# Mutating an antibody Fv against an acyl-CoA thioesterase

The target is an acyl-CoA thioesterase from Chloroflexota. Its binding site consists mostly of loops, with adjoining strands and one helix position.

Target sequence: MSKYRFYHPIEVRYGDLDPQGHVNNARYLTYMEQARVGYLRRVGLWDGRSFLDIGIIIAEARVTFKRPIHLGQPVRVGVRIPKLGNKSFRMTYRIEDAETGDLLAEGETVQVCYDYHTGQTTPIPEAWRVKIAAFEGIPPREG

Starting Fv: VH: QVQLVQSGAEVKKPGASVKVSCKAFGYTFTYRNIHWVRQAPGQGLEWVGWIYIYDGKINYAQKFQGRVTMTRDTSISTAYMELSRLRSDDTAVYYCARRGRSSLYLYIWGQGTMVTVSS VL: DIQMTQSPSSVSASVGDRVTIACRASESVGMELNWYQQRPGKAPQLLIYAADQLESGVPSRFSGSGSGTDFTLTINSLQPEDFATYYCQQDVRGQWTFGGGTKLEIK

Predicted structure:
Amino acid sequence: MSKYRFYHPIEVRYGDLDPQGHVNNARYLTYMEQARVGYLRRVGLWDGRSFLDIGIIIAEARVTFKRPIHLGQPVRVGVRIPKLGNKSFRMTYRIEDAETGDLLAEGETVQVCYDYHTGQTTPIPEAWRVKIAAFEGIPPREG
Amino acid sequence: QVQLVQSGAEVKKPGASVKVSCKAFGYTFTYRNIHWVRQAPGQGLEWVGWIYIYDGKINYAQKFQGRVTMTRDTSISTAYMELSRLRSDDTAVYYCARRGRSSLYLYIWGQGTMVTVSS
Amino acid sequence: DIQMTQSPSSVSASVGDRVTIACRASESVGMELNWYQQRPGKAPQLLIYAADQLESGVPSRFSGSGSGTDFTLTINSLQPEDFATYYCQQDVRGQWTFGGGTKLEIK
């Protein structure tokens, strides 16, 4: 049973490949980024209109590679938020073959809430806590 | 645009085997499952299993384990489902289905193959 | 294999009615639950994916809800073309299980 309630499709493109014919390692971060934006839209955290309203910056990223990805392979990226901090939260990613469910890679990012209009970090907005908690089935605050 | 065309109707006796084909037309990548689903007359849909065209990996519904064999021939873009030791309750329309080009959820279905098992 | 129990097995309704169909999984399928419509002599057609996402071109009178083990398809203001059989289907890691179907008949 998958822990992920949200998956984003990824179209593997010719330009994503390294000289060995596999998706370049750096491209995995791009796949995770696209899926993260999809998550923000699905949960209602960003409406897609202004990039200044996206409300986060990335402090850390980690990718663990399991199997190579090939041109034309149907890939999907699961994204979830297992818990919420004060100003930051971790997202976890499952990059898998959409046909077989085979694990291709795992990822994590640390997001810090950020107001691009002021240039300052902020606590996680209350609206975000409510929406993420409802979507993920987690408490809006740790203990 | 992918199109799936299946082999014609079959009439078999109990104890026999049947092999249904599903040929894909249009541009396709081999990194796709072909699913097989059957529907007995007046009954619901029943998943039989899938074959991953790229490497031949299979996944059969437990009910069919031991009686079904799925194969493919990538040179002619064709998948096969063979069901052995047929009995009258295997009478059904058998469909193949494959994921559409750019959708995680939308499938292209073949026209169906009627298999009738009668003594 | 995950078992999918669908209820009712049939329902008789009139144009304009609201119809609700339930689907229960024997173990959690998360949000990986789809709804299909099948007309006689035709292959099934996707209506709802990921439990609550409406497929492109499907009228807004259709909606889905639920997660985990309990799911619902709702049809508001039934139209003549909606009289068909409906199936839920779990799609966890590409393994499919269909519910037994709900035949929607004109009253």

All structures and mutational effects here come from computation, with nothing measured experimentally. Numbering is sequential along each chain, and antibody residues are marked VH or VL.

Initially, VH meets target H70–R76, D97–D102 and P9, while VL reaches target M1, R5, R42 and R76. Each mutant is compared with the parent sequence, the best design so far.

## 1. VH F29→N + VH R32→L + VH Y52→I + VL M31→L

What happens when CDR-H1, CDR-H2 and CDR-L1 change together?

Predicted affinity decreases sharply. In the parent sequence, VH F29 rests on target G72, VH R32 hydrogen-bonds to that glycine's backbone, VH Y52 hydrogen-bonds to target D97, and VL M31 lies against target R5. The replacements remove two aromatic rings and both hydrogen-bonding groups. The mutant cannot be placed reliably on the target, however, and no single mutation can be blamed.

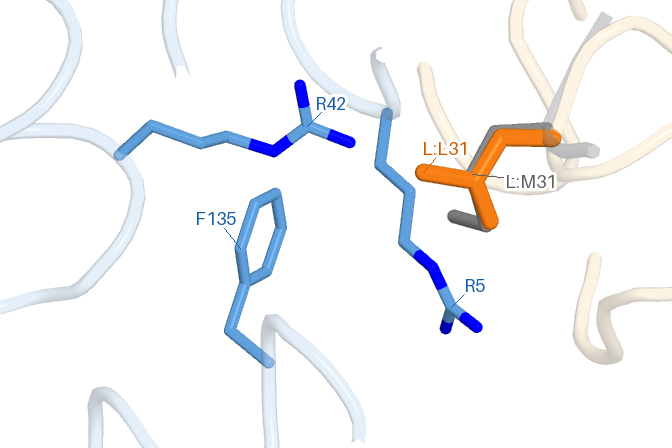
VL M31→L is overlaid on the parent pose near target R5, R42 and F135, with the old side chain gray, the new one orange and target residues blue. Dashes in these pictures mark polar contacts in a single prediction; the text counts only contacts that most of the models share.

## 2. VH R32→L + VL Q53→T

How do leucine in CDR-H1 and threonine in CDR-L2 fare?

The calculation disfavors them, leaving the binding geometry uncertain. VL Q53 only grazes target R42, whereas VH R32 bonds to target G72 and leans on P74. Leucine's side chain cannot donate that hydrogen bond, making it the likelier cause.

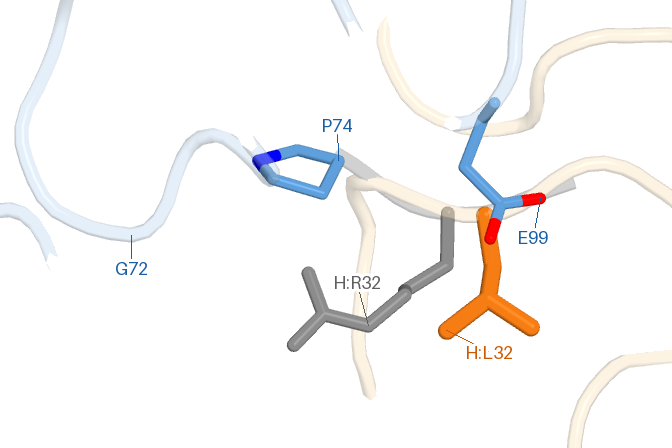
VH R32→L is shown with target G72, P74 and E99.

## 3. VL G30→Y + VL M31→V

What follows from changing these CDR-L1 neighbors?

Computed binding goes down. VL G30 has no stable target contact, while VL M31 packs against target R5. The shorter valine may lose that reach, or tyrosine may be too bulky; without a dependable model of the complex, both remain possible.

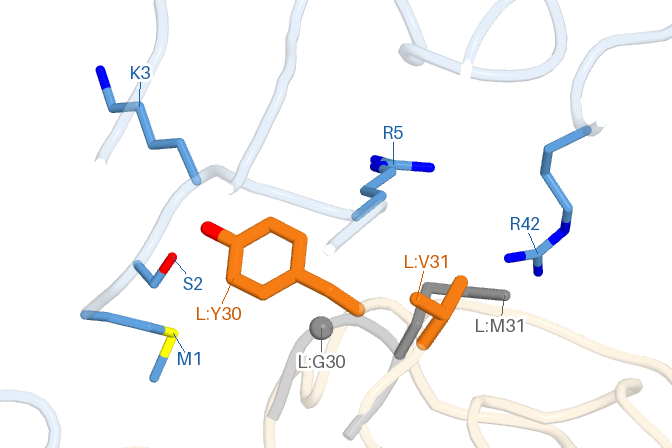
VL G30→Y + VL M31→V appear beside target M1, S2, K3, R5 and R42.

## 4. VH Y52→F + VL Q53→V

What is the effect of making CDR-H2 and CDR-L2 less polar?

The pair is predicted to be strongly deleterious. VH Y52 lies against target E99 and T100 and hydrogen-bonds to D97. Phenylalanine keeps the ring but lacks the hydroxyl, a plausible cost. No clear pose emerges, though, and replacing VL Q53 near target R42 may also contribute.

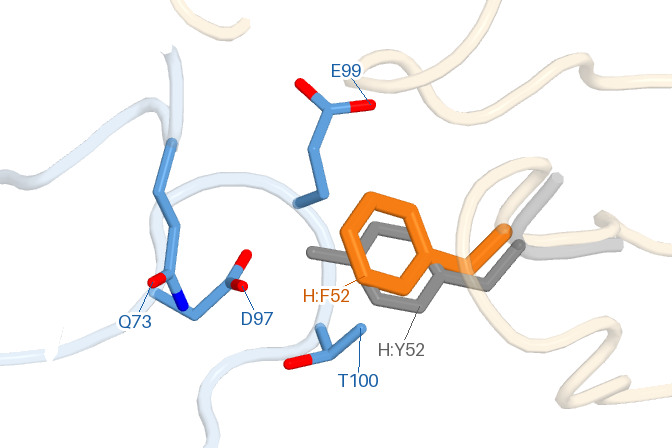
VH Y52→F is overlaid on the parent pose near target Q73, D97, E99 and T100.

## 5. VH R32→K + VL A50→V

How does the calculation treat lysine in CDR-H1 alongside valine in CDR-L2?

It strongly disfavors them and finds no convincing pose. Lysine retains the charge of VH R32 but lacks the flat guanidinium group, which may suit target G72 and P74. VL A50 makes no lasting target contact, although added bulk there could disturb neighboring loops.

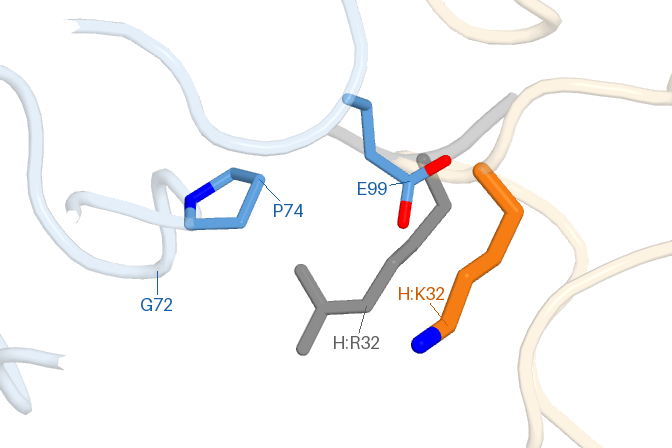
VH R32→K is drawn with target G72, P74 and E99.

## 6. VH R32→P + VH W50→F + VH R99→N + VL G94→E

What results from mutating every VH CDR along with CDR-L3?

Computed binding falls steeply, and the new contacts are uncertain. VH R99 forms a salt bridge with target E99 that asparagine cannot replace. Proline removes the VH R32 bond to target G72, and phenylalanine offers target T100 less surface than VH W50. Glutamate at VL 94 might also repel nearby target E99. These possible costs cannot be separated.

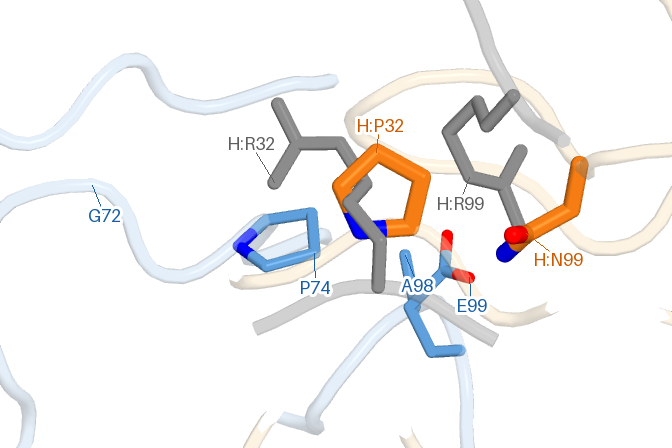
VH R99→N + VH R32→P are overlaid on the parent pose near target G72, P74, A98 and E99.

## 7. VH Y31→I + VL G94→E

Which way do isoleucine in CDR-H1 and glutamate in CDR-L3 move the prediction?

Predicted affinity decreases greatly. VH Y31 spreads across target H70, G72 and Q73, a surface that branched isoleucine may cover poorly. VL G94 just brushes target E99, so charge repulsion is again possible. No trustworthy pose is available to distinguish these explanations.

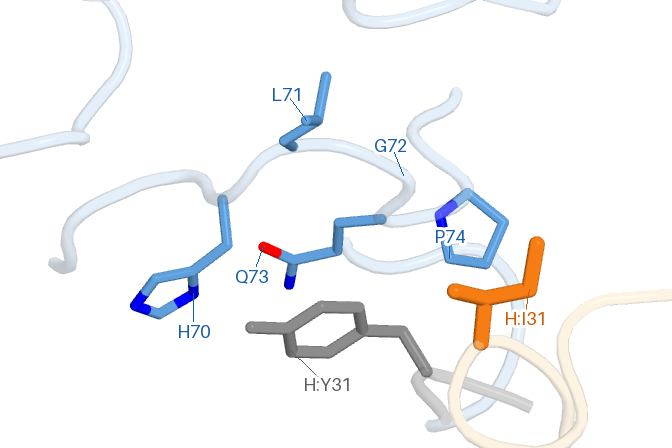
VH Y31→I is overlaid on the parent pose beside target H70 through P74.

## 8. VH Y31→F + VH R99→Q

What if CDR-H1 takes phenylalanine and CDR-H3 takes glutamine?

This mutant is heavily disfavored by the calculation. Its placement is unresolved, but VH F31 retains a ring that could cover target H70 and Q73. Neutral VH Q99 cannot preserve the salt bridge to target E99, which may explain the loss, although the missing tyrosine hydroxyl could matter too.

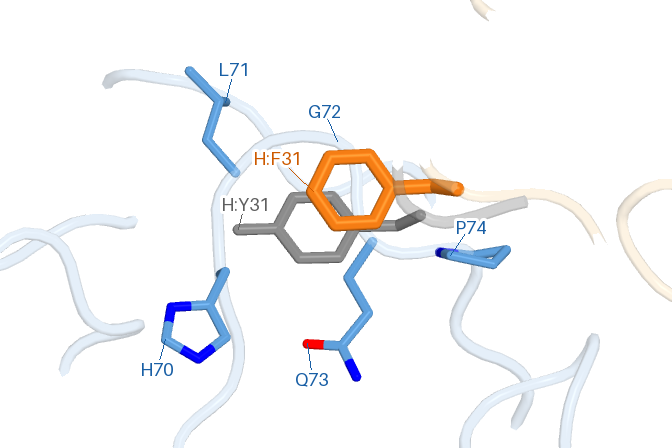
VH Y31→F is shown beside target H70 through P74.

## 9. VL G30→V

What does valine alone do at this CDR-L1 position?

Computed binding goes up. Where glycine has no steady partner, VL V30 packs against target R5, probably using the nonpolar stretch of the arginine side chain. The contrast with mutant 3 could reflect valine's compact size or the retention of VL M31. This mutant becomes the parent sequence.

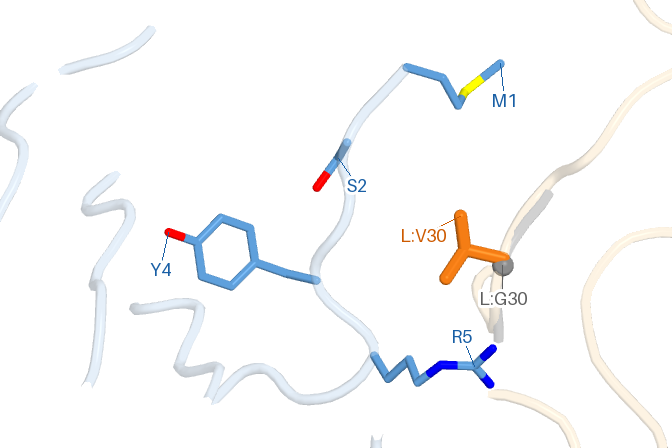
VL G30→V appears with target M1, S2, Y4 and R5.

## 10. VL E32→D + VL Q53→N

How does shortening a side chain in both CDR-L1 and CDR-L2 turn out?

It is predicted to be deleterious. VL D32 keeps the salt bridge to target R76, while VL N53 loses only a glancing contact with target R42. These small differences do not clearly explain the result.

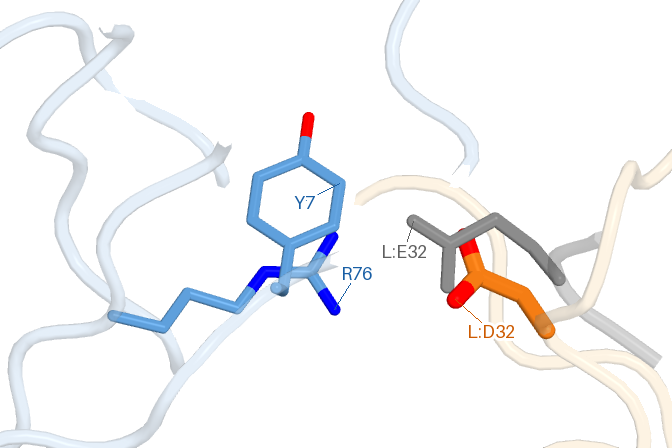
VL E32→D is drawn with target Y7 and R76.

## 11. VH N33→A + VH I34→T + VH K57→R + VH L106→A

What comes of this combination across the VH CDRs?

Predicted affinity increases, and all four mutations enter the parent sequence. In CDR-H1, VH A33 keeps its backbone hydrogen bond to target E99 but loses asparagine's side-chain bond. In CDR-H2, VH R57 preserves the salt bridge to target D102 while approaching the like-charged target R67. VH positions 34 and 106 have no persistent target contact before or after, and VH R32 slips off target P74. The contacts do not account for the gain; a change in loop shape is one possibility.

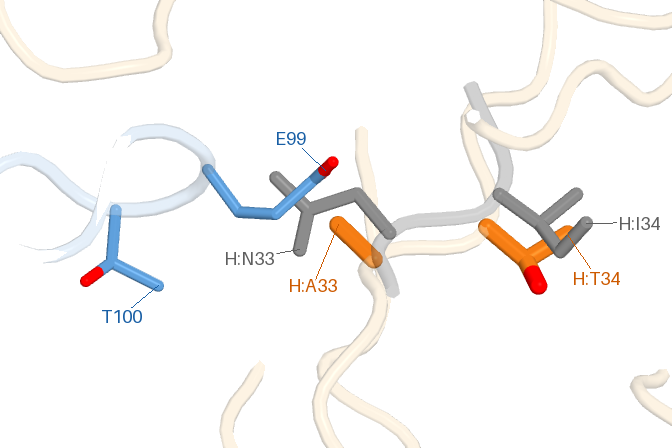
VH N33→A + VH I34→T are shown near target E99 and T100.

## 12. VH F29→L + VH R32→Y + VH Y52→I + VH R57→N

How does this reworking of CDR-H1 and CDR-H2 compare?

It is disfavored by the calculation. VH Y32 touches target P74 but loses arginine's bond to G72. VH I52 gives up the bond to target D97, VH N57 loses the salt bridge to target D102, and VH L29 scarcely reaches target G72. Target E99 gains a hydrogen bond from VH H35 but loses the one from VH A33. Lost polar contacts and thinner packing probably outweigh the gains.

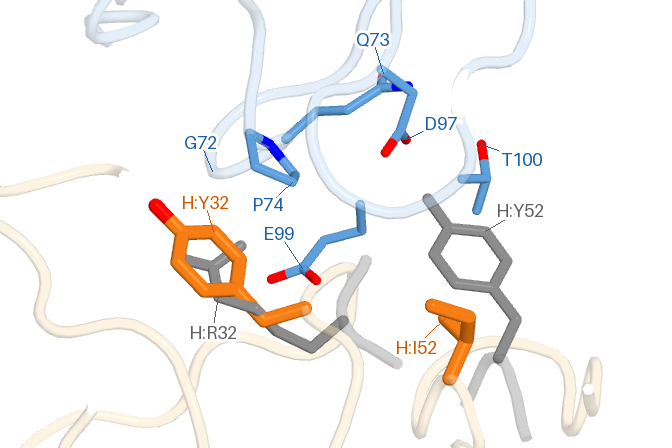
VH R32→Y + VH Y52→I appear with target G72, Q73, P74, D97, E99 and T100.

## 13. VH R99→L + VH L104→I

What do these aliphatic replacements do in CDR-H3?

They are predicted to be beneficial, and both are carried forward. VH L99 gives up the salt bridge to target E99 and the hydrogen bond to the A98 backbone, but lies against target P74 and E99. VH I104 extends leucine's contact with target P9 to P74, R76 and A98. Meanwhile, VH R32 regains target P74, VH A33 stops packing against target E99, and VH Y107 hydrogen-bonds to that glutamate.

Broader nonpolar packing and a new partner for target E99 may compensate for the lost charge. The polar replacements in mutants 6 and 8 may lack that compensation, but no mutant isolates VH position 99.

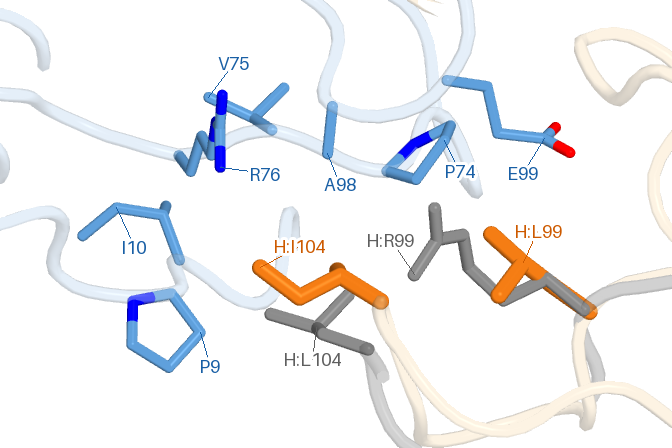
VH L104→I + VH R99→L are drawn with target residues including P9, P74, R76, A98 and E99.

## 14. VH R32→Q

What happens with a neutral amide at this CDR-H1 position?

Computed binding goes down. VH Q32 still hydrogen-bonds to the target G72 backbone but loses contact with P74, while VH Y105 newly touches target P9. The hydrogen bond alone thus seems insufficient: arginine's packing or charge probably contributes too.

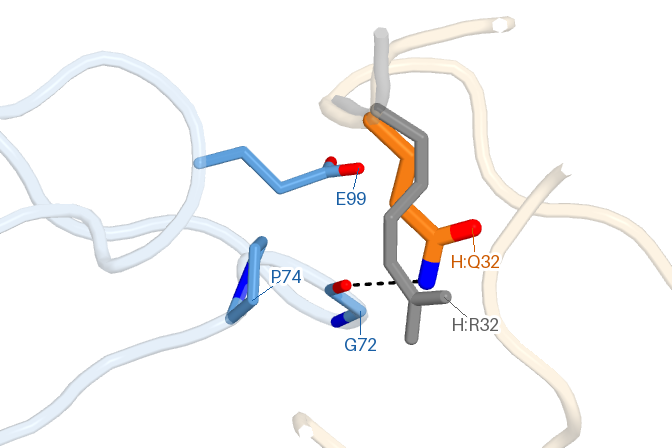
VH R32→Q is shown with target G72, P74 and E99.

## What the target wants from a binder

Mutant 13 is the best design overall, with predicted binding far better than at the start and a modelled interface of moderate confidence. It carries VH N33→A + VH I34→T + VH K57→R + VH R99→L + VH L104→I + VH L106→A + VL G30→V.

Final Fv: VH: QVQLVQSGAEVKKPGASVKVSCKAFGYTFTYRATHWVRQAPGQGLEWVGWIYIYDGRINYAQKFQGRVTMTRDTSISTAYMELSRLRSDDTAVYYCARLGRSSIYAYIWGQGTMVTVSS VL: DIQMTQSPSSVSASVGDRVTIACRASESVVMELNWYQQRPGKAPQLLIYAADQLESGVPSRFSGSGSGTDFTLTINSLQPEDFATYYCQQDVRGQWTFGGGTKLEIK

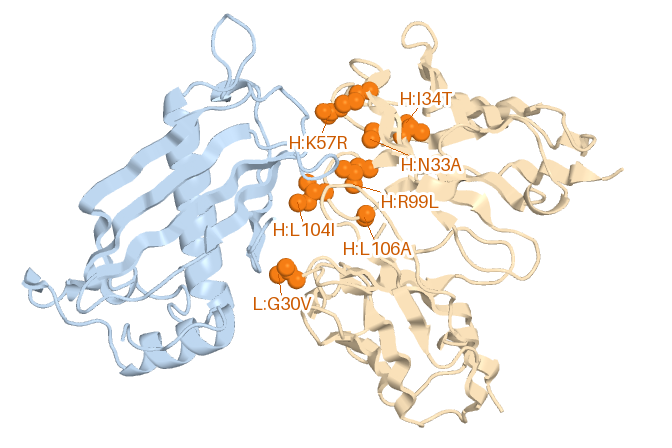
The whole final complex shows the target in pale blue and the binder in pale orange, with side chains that differ from the start as orange spheres.

The predictions favor aliphatic side chains at VH 99 and 104 around target P74, and valine at VL 30 beside VL M31 against target R5. They also favor arginine at VH 32, which both bonds to target G72 and covers P74. Only the preferences at VL 30 and VH 32 rest on single mutations.

The favored design keeps aromatic VH F29 and Y31 on the target H70–Q73 loop, and VH W50 and Y52 on target T100. Target E99 takes hydrogen bonds from the VH A33 backbone and VH Y107. Opposite charges pair VH R57 with target D102, VL E32 with target R76, and VL D52 with target R42.

The calculations argue against replacing VH R32. More tentatively, because these changes come in combinations, they disfavor trimming the interface aromatics, placing a polar amide at VH 99, shortening VL E32 and Q53 together, or adding an acid at VL 94 near target E99.